# Antibody substitutions against the copper chaperone PCu(A)C

The target is the copper chaperone PCu(A)C from Vibrionaceae.

Target sequence: MKRTLYSALLGLTCLSAQAAVTVTDCVIREPAPGTDKTGLYFTVVYTPTEETSSLRLPAPEALYGAAIPALTSYTELHDMTHVDGVMTMQRIPQIQIKPNDPAVLKPGGKHVMLFNLKQRPLVGETYPVELWMAFDPEVKCNAVVKTSAQIKAGQ

Starting Fv, numbered sequentially along each chain: VH: EVQLVQSGAEVKKPGSSVKVSCKASGGNFRKSAISWVRQAPGQGLEWMGGILPGFRIINYAQKFQGRVTITADESTSTAYMELSSLRSEDTAVYYCARRDFSKGNKYSWGQGTLVTVSS VL: NFMLTQPHSVSESPGKTVTISCTRSSGSIGDSYVYWYQQRPGSAPTTVIYRNSKRPSGVPDRFSGSIDSSSNSASLTISGLKTEDEADYYCQSSGDSGFSMVFGGGTKLTVL

Folding the sequences together gives this model.
């Protein structure tokens, strides 16, 4: 049965080359009562590899959007900005990701708005998310639904 | 292989509007950017605006803001550019150009649509 | 916003090498990818270089692209010039507002 052990060992040692873009801490906020929209948050990092650098790709990456087909057909990137001394939510066309400088999406900052929810996401559920990058292949995560209190507490 | 086929040439009077279509085949229309670029006779390439259909992101060049409308229909894989209040200096070849974000990020170009504005 | 400046025209003999420059007026040339397009009379542009230095399938390896941060410029180099290379050449980079396109003024290449 040596062949079975080699297959398992090969599976452990065949980690693909690390992707230049990684995403962590994907979270969907439980919607407020009576609404059909909510927020999606995550941290995304662009880490140029030696291969990426040899292709002369020193430029920043960019996030154009995030899709959650199981939950909605429409999302927008938003930021909180000051306009005439008032904090306001504004749609933005992209989020620039500088090399090795995490882009953090969070309440009160940059985030993904989810519109026209197909169903109400319940706390503890997970949803597959697709991140669309300007230059690199799309990146995926599973977002967990949490309450606003859980997100604020880092839970 | 991505191919872009544009609508035919048009002759327009000043003050009217024109709507040019750009039908894409191949690739993933939703995961691409469609740009509109024009070229007046003997002149260079001028970006007018573009659309990212998957997220409904639309950008217009400042020069054309208020006169240009760019739309896309995912069900037919077709982008449209409408230019209003036409002037003689809008006589140009209008190109669509497509970049597929999931496939190499190179541009494919439509064949061009000549729009002639004359009285 | 920024501008890309190209020479208006260049000329060189068959078999020789030509370099077409593309200088960025503000910001860094490395802030976004540079593309190069070839346009023959009466035809749509075609891509000869994308992402600074990559060639699409079917483009000869005598076409090459590079960027130079010290001069804040990109270059298209065509070696072993052929009469069929006679065309207009445009550089293009992405602007600050998402996926906008900024074109150079174009360079007419004459092969004499």
């Amino acid at each position: 049965m040596k062949r079975t052990l080699y297959s398992a060992l090969l599976g452990l040692t065949c980690l693909s080359a690390q992707a230049a873009v990684t995403v962590t801490d994907c979270v969907i906020r439980e919607p407020a009562p009576g609404t059909d929209k909510t927020g999606l948050y995550f941290t995304v990092v662009y880490t140029p590899t030696e291969e990426t650098s040899s292709l002369r790709l020193p430029a920043p990456e960019a996030l154009y959007g995030a899709a959650i087909p199981a939950l909605t057909s429409y999302t927008e990137l938003h930021d909180m900005t000051h306009v005439d001394g008032v904090m306001t939510m504004q749609r933005i066309p992209q989020i620039q990701i500088k090399p090795n400088d995490p882009a953090v999406l969070k309440p009160g900052g940059k985030h993904v708005m989810l519109f026209n929810l197909k169903q109400r996401p319940l706390v503890g559920e997970t949803y597959p998310v697709e991140l669309w990058m300007a230059f690199d292949p799309e990146v995926k995560c599973n977002a967990v639904v949490k309450t606003s209190a859980q997100i604020k507490a880092g839970q | 292989e991505v191919q872009l086929v544009q609508s035919g040439a048009e002759v327009k009077k000043p003050g009217s509007s024109v709507k040019v279509s750009c039908k894409a085949s191949g690739g993933n229309f939703r995961k691409s950017a469609i740009s509109w670029v024009r070229q007046a006779p003997g002149q260079g390439l001028e970006w007018m605006g573009g659309i990212l259909p998957g997220f409904r992101i639309i950008n217009y060049a400042q020069k054309f803001q208020g006169r240009v409308t760019i739309t896309a229909d995912e069900s037919t894989s077709t982008a449209y550019m409408e230019l209003s209040s036409l002037r003689s200096e809008d006589t140009a070849v209008y190109y669509c150009a497509r970049r597929d974000f999931s496939k190499g990020n190179k541009y494919s170009w439509g064949q061009g649509t000549l729009v002639t504005v004359s009285s | 916003n920024f501008m890309l400046t190209q020479p208006h025209s260049v000329s060189e003999s068959p078999g020789k090498t030509v370099t077409i420059s593309c200088t960025r007026s503000s910001g860094s040339i490395g802030d976004s990818y540079v593309y190069w397009y070839q346009q023959r009379p009466g035809s749509a542009p075609t891509t000869v270089i994308y992402r600074n230095s990559k060639r699409p399938s079917g483009v000869p390896d005598r076409f090459s692209g590079s960027i130079d941060s010290s001069s804040n410029s990109a270059s298209l180099t065509i070696s072993g010039l052929k009469t069929e290379d006679e065309a207009d050449y445009y550089c293009q980079s992405s602007g600050d507002s998402g996926f906008s396109m900024v074109f150079g003024g174009g360079t007419k290449l004459t092969v004499l």

All structures and outcomes here come from comparing computer predictions of the complex, and none is measured.

## Round 1: VH F101L + VL G30T

VH F101 in CDR-H3 rests against target Y64 and A134, while VL G30 in CDR-L1 only grazes target A59. The pair is predicted to strengthen binding and becomes the running best.

VH L101 keeps the Y64 contact, and VL T30 reaches target L57. Hydrogen bonds appear from VH R99 to the target A134 backbone, and from VL Y33 to target Y46 and the A59 backbone. Leucine may let its neighbours settle while threonine adds surface, but their shares cannot be separated.

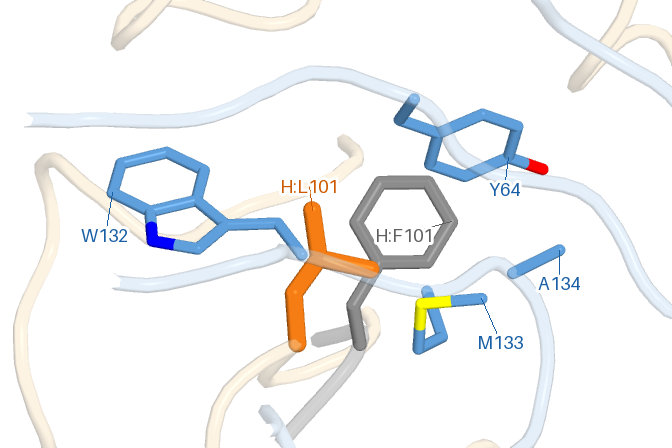
VH F101L beside target Y64 and A134, with the old side chain gray, the new one orange and target residues blue. Here and below, any dashes link polar atoms that lie close in one sampled model; the text counts only contacts that most of the models share.

## Round 2: VL Y35R + VL S94D

VL Y35 lies against target F135, which VL S94 just brushes. The calculation strongly disfavors this variant.

VL R35 finds no stable partner, D94 stays marginal, and VL Y33 and R51 lose their hydrogen bonds to target Y46. Two new charges near a phenyl ring probably pay for shedding water and get little back.

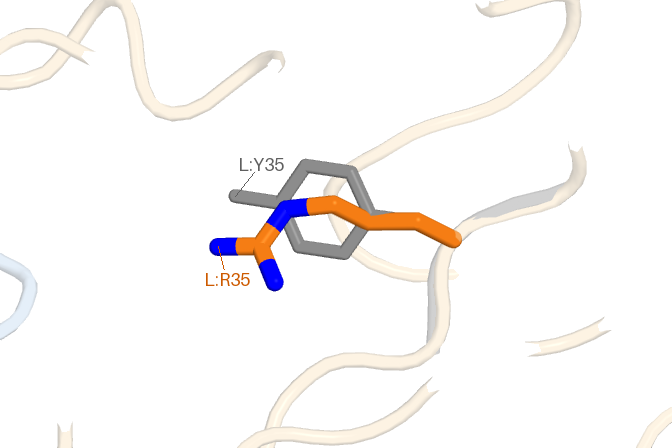
VL Y35R, with the earlier binder superimposed on the new pose.

## Round 3: VH R99P + VL R51K + VL S94R

VH R99 hydrogen-bonds to target Y64 and the A134 backbone. VL R51 engages target Y46, F135 and D136, and VL S94 skims F135. The result is expected to be a much weaker binder.

The pose shifts, and VH F55 leaves target Y64 and G65. VL K51 pairs with target E50 and VL R94 reaches Y64 and the P60 backbone, but VH P99 holds nothing. Proline cannot donate hydrogen bonds and constrains the loop, which plausibly contributes.

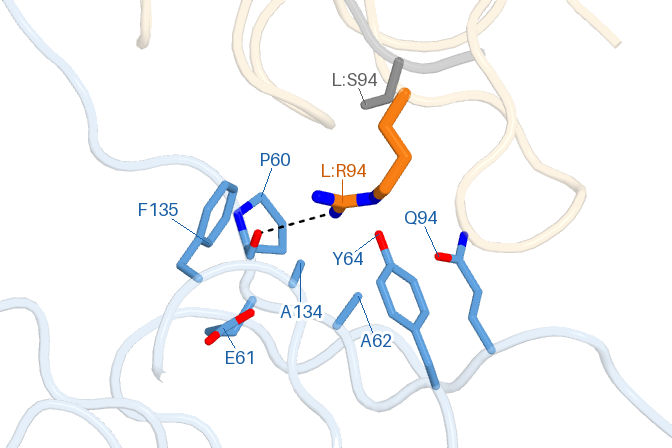
VL S94R near target P60, Y64 and F135.

## Round 4: VH R99M + VH L101N + VL G98H

All three sites border target Y64: VH R99 hydrogen-bonds to it, VH L101 leans on it, and VL G98 lies at its edge. In silico, the variant underperforms badly.

No reliable pose emerges, so new contacts are unknown. Removing a hydrogen-bonding side chain and a hydrophobic one from the same tyrosine may be too disruptive.

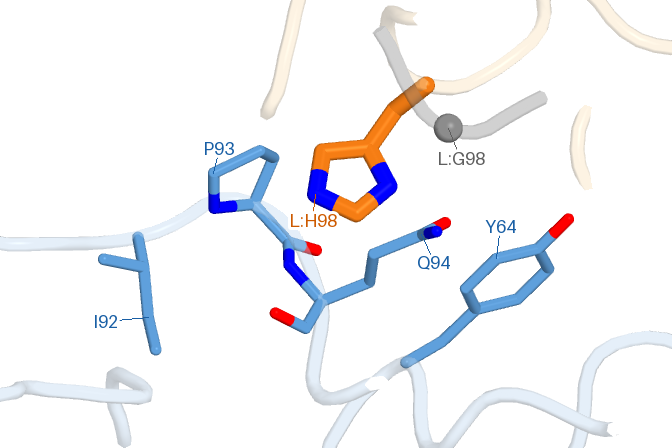
VL G98H near target Y64 and Q94, with the variant superimposed on the earlier pose.

## Round 5: VH F55Y + VH S102V

VH F55 in CDR-H2 covers target Y64, G65, A66 and W132, and its backbone bonds to R91. VH S102 sits at the fringe of target P137 and E138. These substitutions are predicted to weaken binding greatly.

The model cannot place the antibody with confidence. The added hydroxyl, the branched valine or both could be responsible.

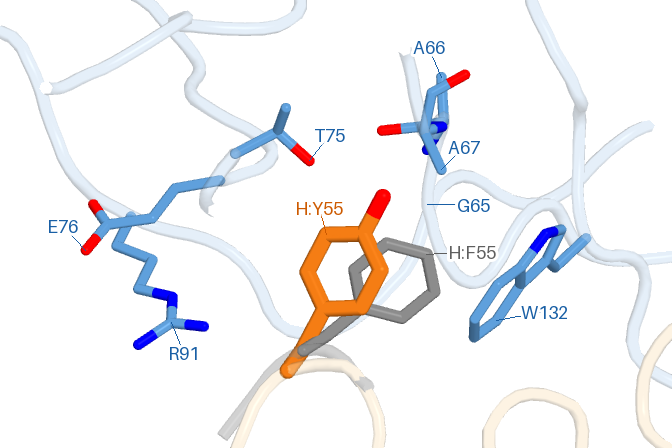
VH F55Y near target G65, A66 and W132, with the variant superimposed on the earlier pose.

## Round 6: VH R56V + VH N105V

VH R56 lies along target Y74, while VH N105 touches target F135 and hydrogen-bonds to its backbone. The double valine is heavily disfavored by the calculation.

VH V56 gives up Y74 and hardly reaches target R91. VH V105 still touches F135, without the hydrogen bond. Valine probably lacks the reach needed at 56, though the two effects are not separated.

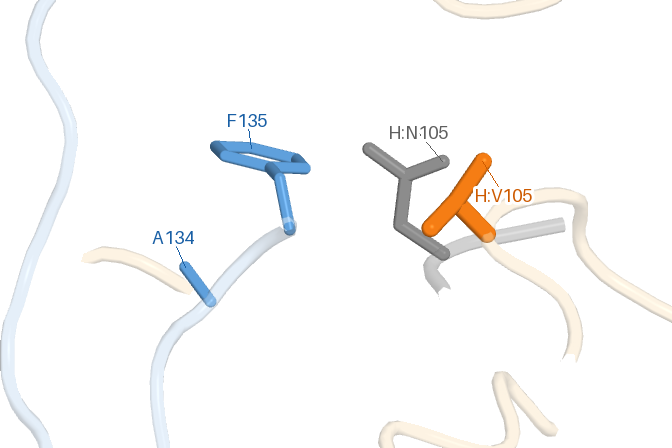
VH N105V beside target A134 and F135.

## Round 7: VH K31R + VL T30G

VH K31 forms salt bridges with target E130 and E138 and rests on W132. VL T30 contacts target L57. This combination underperforms the running best in silico.

VH R31 keeps W132 but neither salt bridge, so conserving charge does not conserve contacts. VL G30 has no side chain to offer L57, and VH F55 and R99 lose contacts with target Y64. The cost may be spread over these losses.

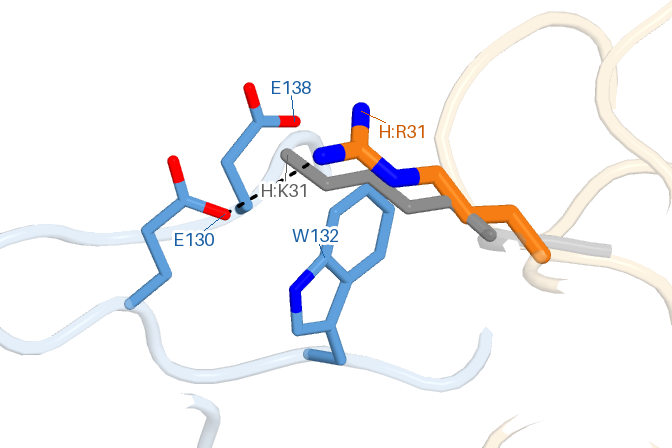
VH K31R with target E130, W132 and E138.

## Round 8: VH S102I + VL S32L

Both serines are peripheral, VH S102 near target P137 and E138, and VL S32 near target A59. A far weaker binder is expected from replacing them.

The pose is too uncertain for contacts to explain this. A lightly contacting serine may still matter for loop shape or leave little room for bulk.

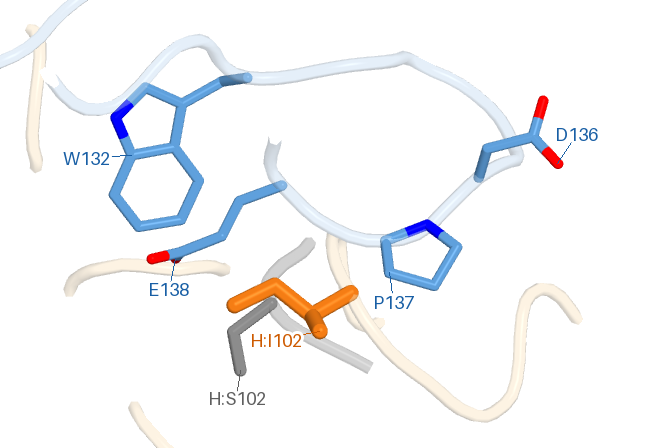
VH S102I near target D136, P137 and E138.

## Round 9: VH K103S + VL S53K

VH K103 grazes target P137, and VL S53 in CDR-L2 sits against target R56. The calculation disfavors the pair.

VH S103 makes no lasting contact, and VL K53 moves to target L55. VH L101 trades target Y64 for D136, and VL Y33 loses its hydrogen bonds. Repulsion between the new lysine and target R56 is one possible cause.

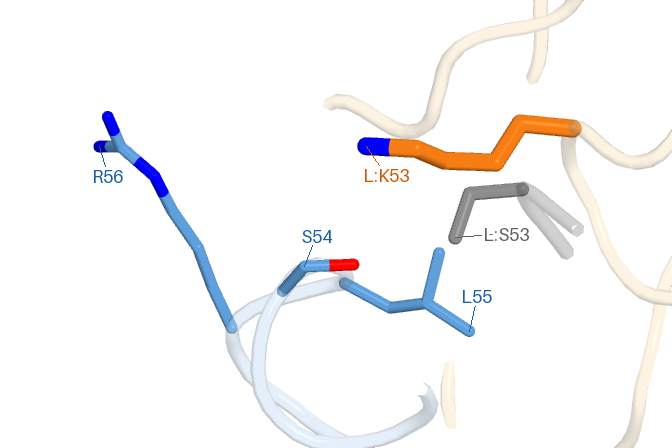
VL S53K beside target S54, L55 and R56.

## Round 10: VH F55Y + VH R56A

VH F55 covers the target patch around Y64 and W132, and VH R56 contacts target Y74. Changing both is predicted to weaken binding.

VH Y55 hydrogen-bonds to W132 and lies over target A66 and A67, away from Y64 and G65. VH A56 has no steady partner, and VL R51 loses its contacts. The new hydrogen bond apparently does not repay these losses.

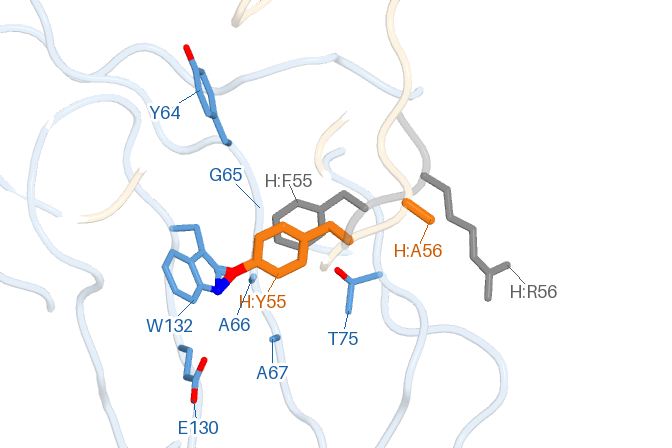
VH F55Y + VH R56A near target Y64, A66, A67 and W132.

## Round 11: VH L52W + VH S102H + VL F99D

VH L52 presses on target Y64, VL F99 brushes it, and VH S102 borders target P137 and E138. The variant underperforms by a wide margin in silico.

VH W52 retains Y64 and VH H102 hydrogen-bonds to E138, yet VL Y33 and R51 lose their bonds to target Y46. Extra bulk and a weakly engaged aspartate around Y64 may unsettle the wider fit.

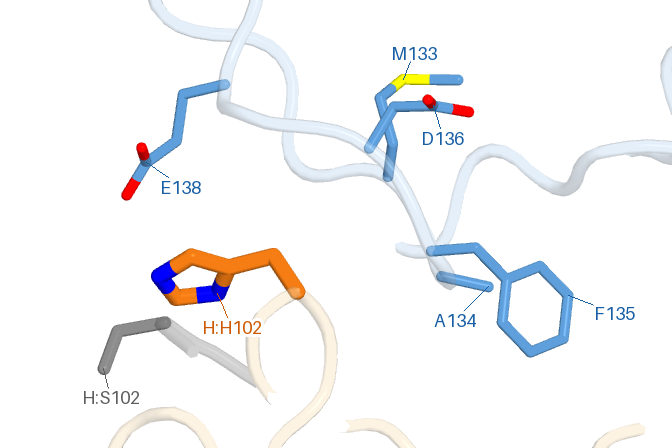
VH S102H near target D136 and E138, with the earlier binder superimposed on the new pose.

## Round 12: VH F55D + VH I57T + VH S102A

VH F55 spans target Y64 to A66 and W132. VH I57 lightly touches target Y64, R91 and P93, as VH S102 does P137 and E138. Binding is predicted to weaken sharply.

There is no trustworthy pose to inspect. Putting a carboxylate in place of a well-packed ring is the obvious suspect, but it is not tested alone.

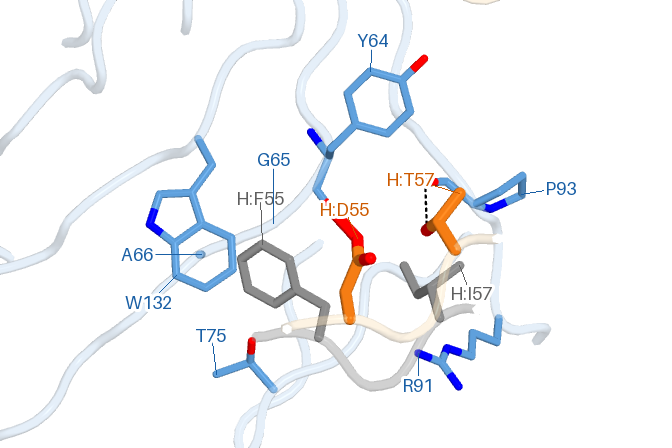
VH F55D + VH I57T near target Y64, R91, P93 and W132.

## Round 13: VH L101F + VH S102R + VL S53K

VH L101 contacts target Y64, VH S102 skims P137 and E138, and VL S53 meets target R56. This design is expected to be a weaker binder.

VH F101 keeps Y64, VH R102 scarcely reaches E138, and VL K53 engages target L55 and the S54 backbone. The hydrogen bonds gained in round 1 disappear, consistent with leucine suiting VH 101 better, although VL S53K also features in the disfavored round 9.

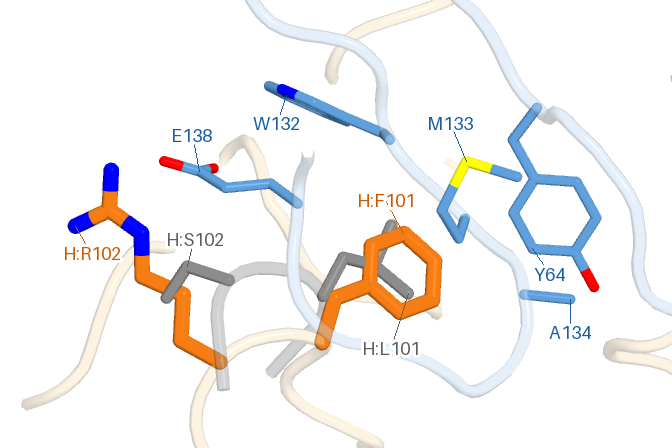
VH L101F + VH S102R near target Y64, A134 and E138.

## Round 14: VH K31R + VH N105D + VL G95L

VH K31 bridges to target E130 and E138, VH N105 bonds to the target F135 backbone, and VL G95 has no regular partner. The calculation finds little difference, and the running best stays.

VH R31 again keeps only W132, and neither VH D105 nor VL L95 engages the target. New contacts may compensate: VH I57 meets target P93, while VH R99 and the G104 backbone meet F135. The lost salt bridges therefore seem dispensable here.

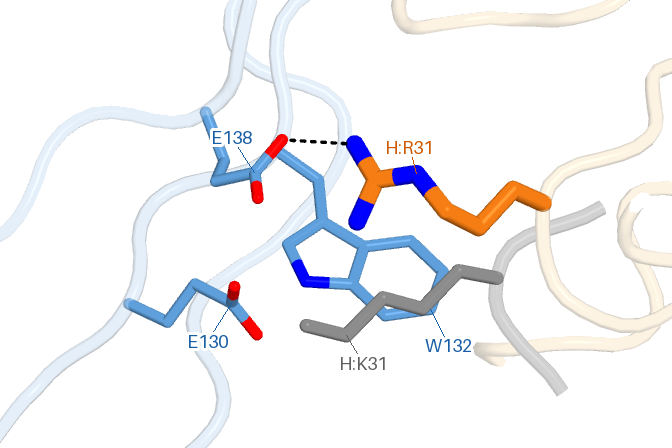
VH K31R alongside target E130, W132 and E138.

## Round 15: VH I57L + VL G95E + VL S97V

VH I57 only brushes target Y64, R91 and P93, and neither VL G95 nor S97 in CDR-L3 holds the target. This variant greatly outperforms in silico and becomes the running best.

VL V97 nestles among target P60, E61, A62, Q96 and F135, with its backbone hydrogen-bonded to Y64 and Q94. VH L57 lies against target R91 and P93, and VH S102 gains a backbone bond to target M133. VL E95 stays unengaged. Valine filling a small hollow is the most persuasive explanation, though no variant isolates it.

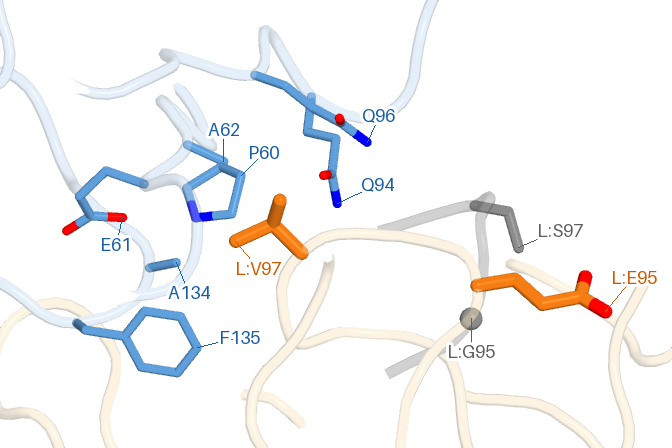
VL S97V + VL G95E with target P60, A62, Q96 and F135, the earlier binder superimposed on the new pose.

## Round 16: VH S102W + VL D31W

VH S102 now hydrogen-bonds to the backbone of target M133 and D136 and touches P137 and E138. VL D31 grazes target A59 and P60. The tryptophans are disfavored by the calculation.

VH W102 retains only P137, VL W31 remains peripheral, and VH L57 loses target R91. A large ring probably cannot approach the target backbone as serine does.

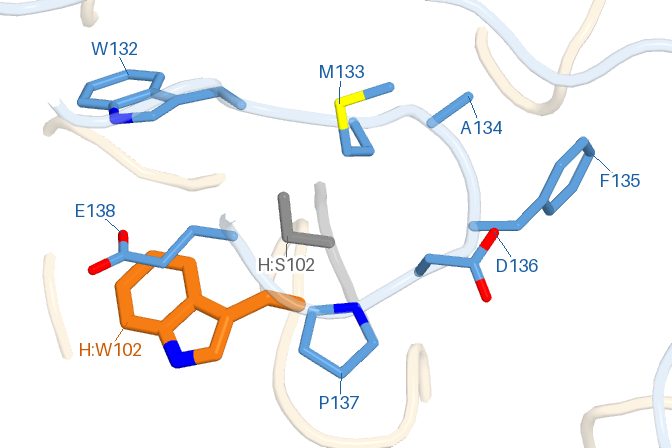
VH S102W beside target M133, D136, P137 and E138.

## Round 17: VH A33I + VL Y35T

VH A33 in CDR-H1 makes no steady contact, and VL Y35 now only skims target F135. The pair is predicted to strengthen binding and is carried forward.

VH I33 reaches target Y64, while VL T35 sits clear of the target. VH L52 gains target W132 and VH F55 gains A67, although VH S102 loses its bonds to M133. Fuller hydrophobic packing around Y64 and W132 likely outweighs that loss.

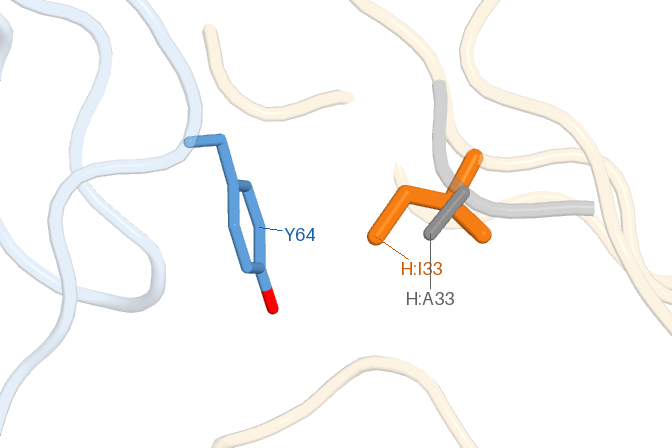
VH A33I next to target Y64.

## The final design and what the predictions favor

The round 17 design is the best overall and is expected to be a far stronger binder than the start. It carries VH A33I + I57L + F101L and VL G30T + Y35T + G95E + S97V.

Final sequence: VH: EVQLVQSGAEVKKPGSSVKVSCKASGGNFRKSIISWVRQAPGQGLEWMGGILPGFRLINYAQKFQGRVTITADESTSTAYMELSSLRSEDTAVYYCARRDLSKGNKYSWGQGTLVTVSS VL: NFMLTQPHSVSESPGKTVTISCTRSSGSITDSYVTWYQQRPGSAPTTVIYRNSKRPSGVPDRFSGSIDSSSNSASLTISGLKTEDEADYYCQSSEDVGFSMVFGGGTKLTVL

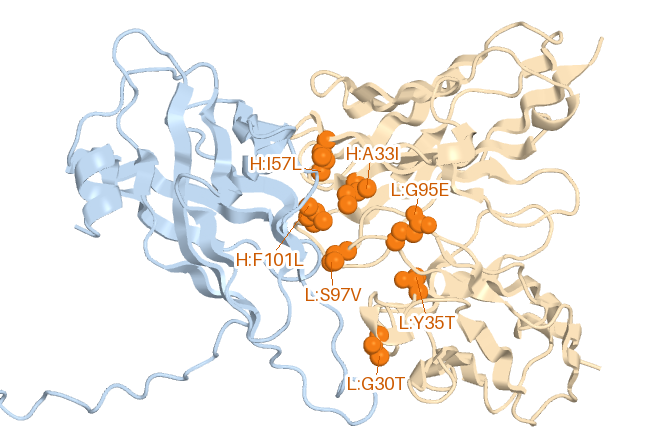
The final complex, with the target pale blue, the binder pale orange and side chains that differ from the start as orange spheres.

The predictions favor surrounding target Y64 with hydrophobic side chains: aliphatic ones at VH 33, 52 and 101, and phenylalanine at VH 55 and VL 99. VH L52 and F55 extend that surface to target W132. They also favor a compact hydrophobe at VL 97, between target P60 and F135, with the CDR-L3 backbone hydrogen-bonding to Y64.

Around this core, the preferred design uses arginine at VH 99 for target Y64 and the A134 backbone, and arginine at VH 56 for target Y74. VH L57 and VL T30 add packing on target P93 and L57 respectively. VH K31 and N105 supply polar contacts that look more negotiable.

The calculations argue against added charge at VL 35 and 94 together, lysine at VL 53, and replacing VH F55, R56 or R99. Serine is the safest choice at VH 102, since every variant that changes it underperforms, even with alanine. Because substitutions always come in groups, each of these single-position preferences remains an inference.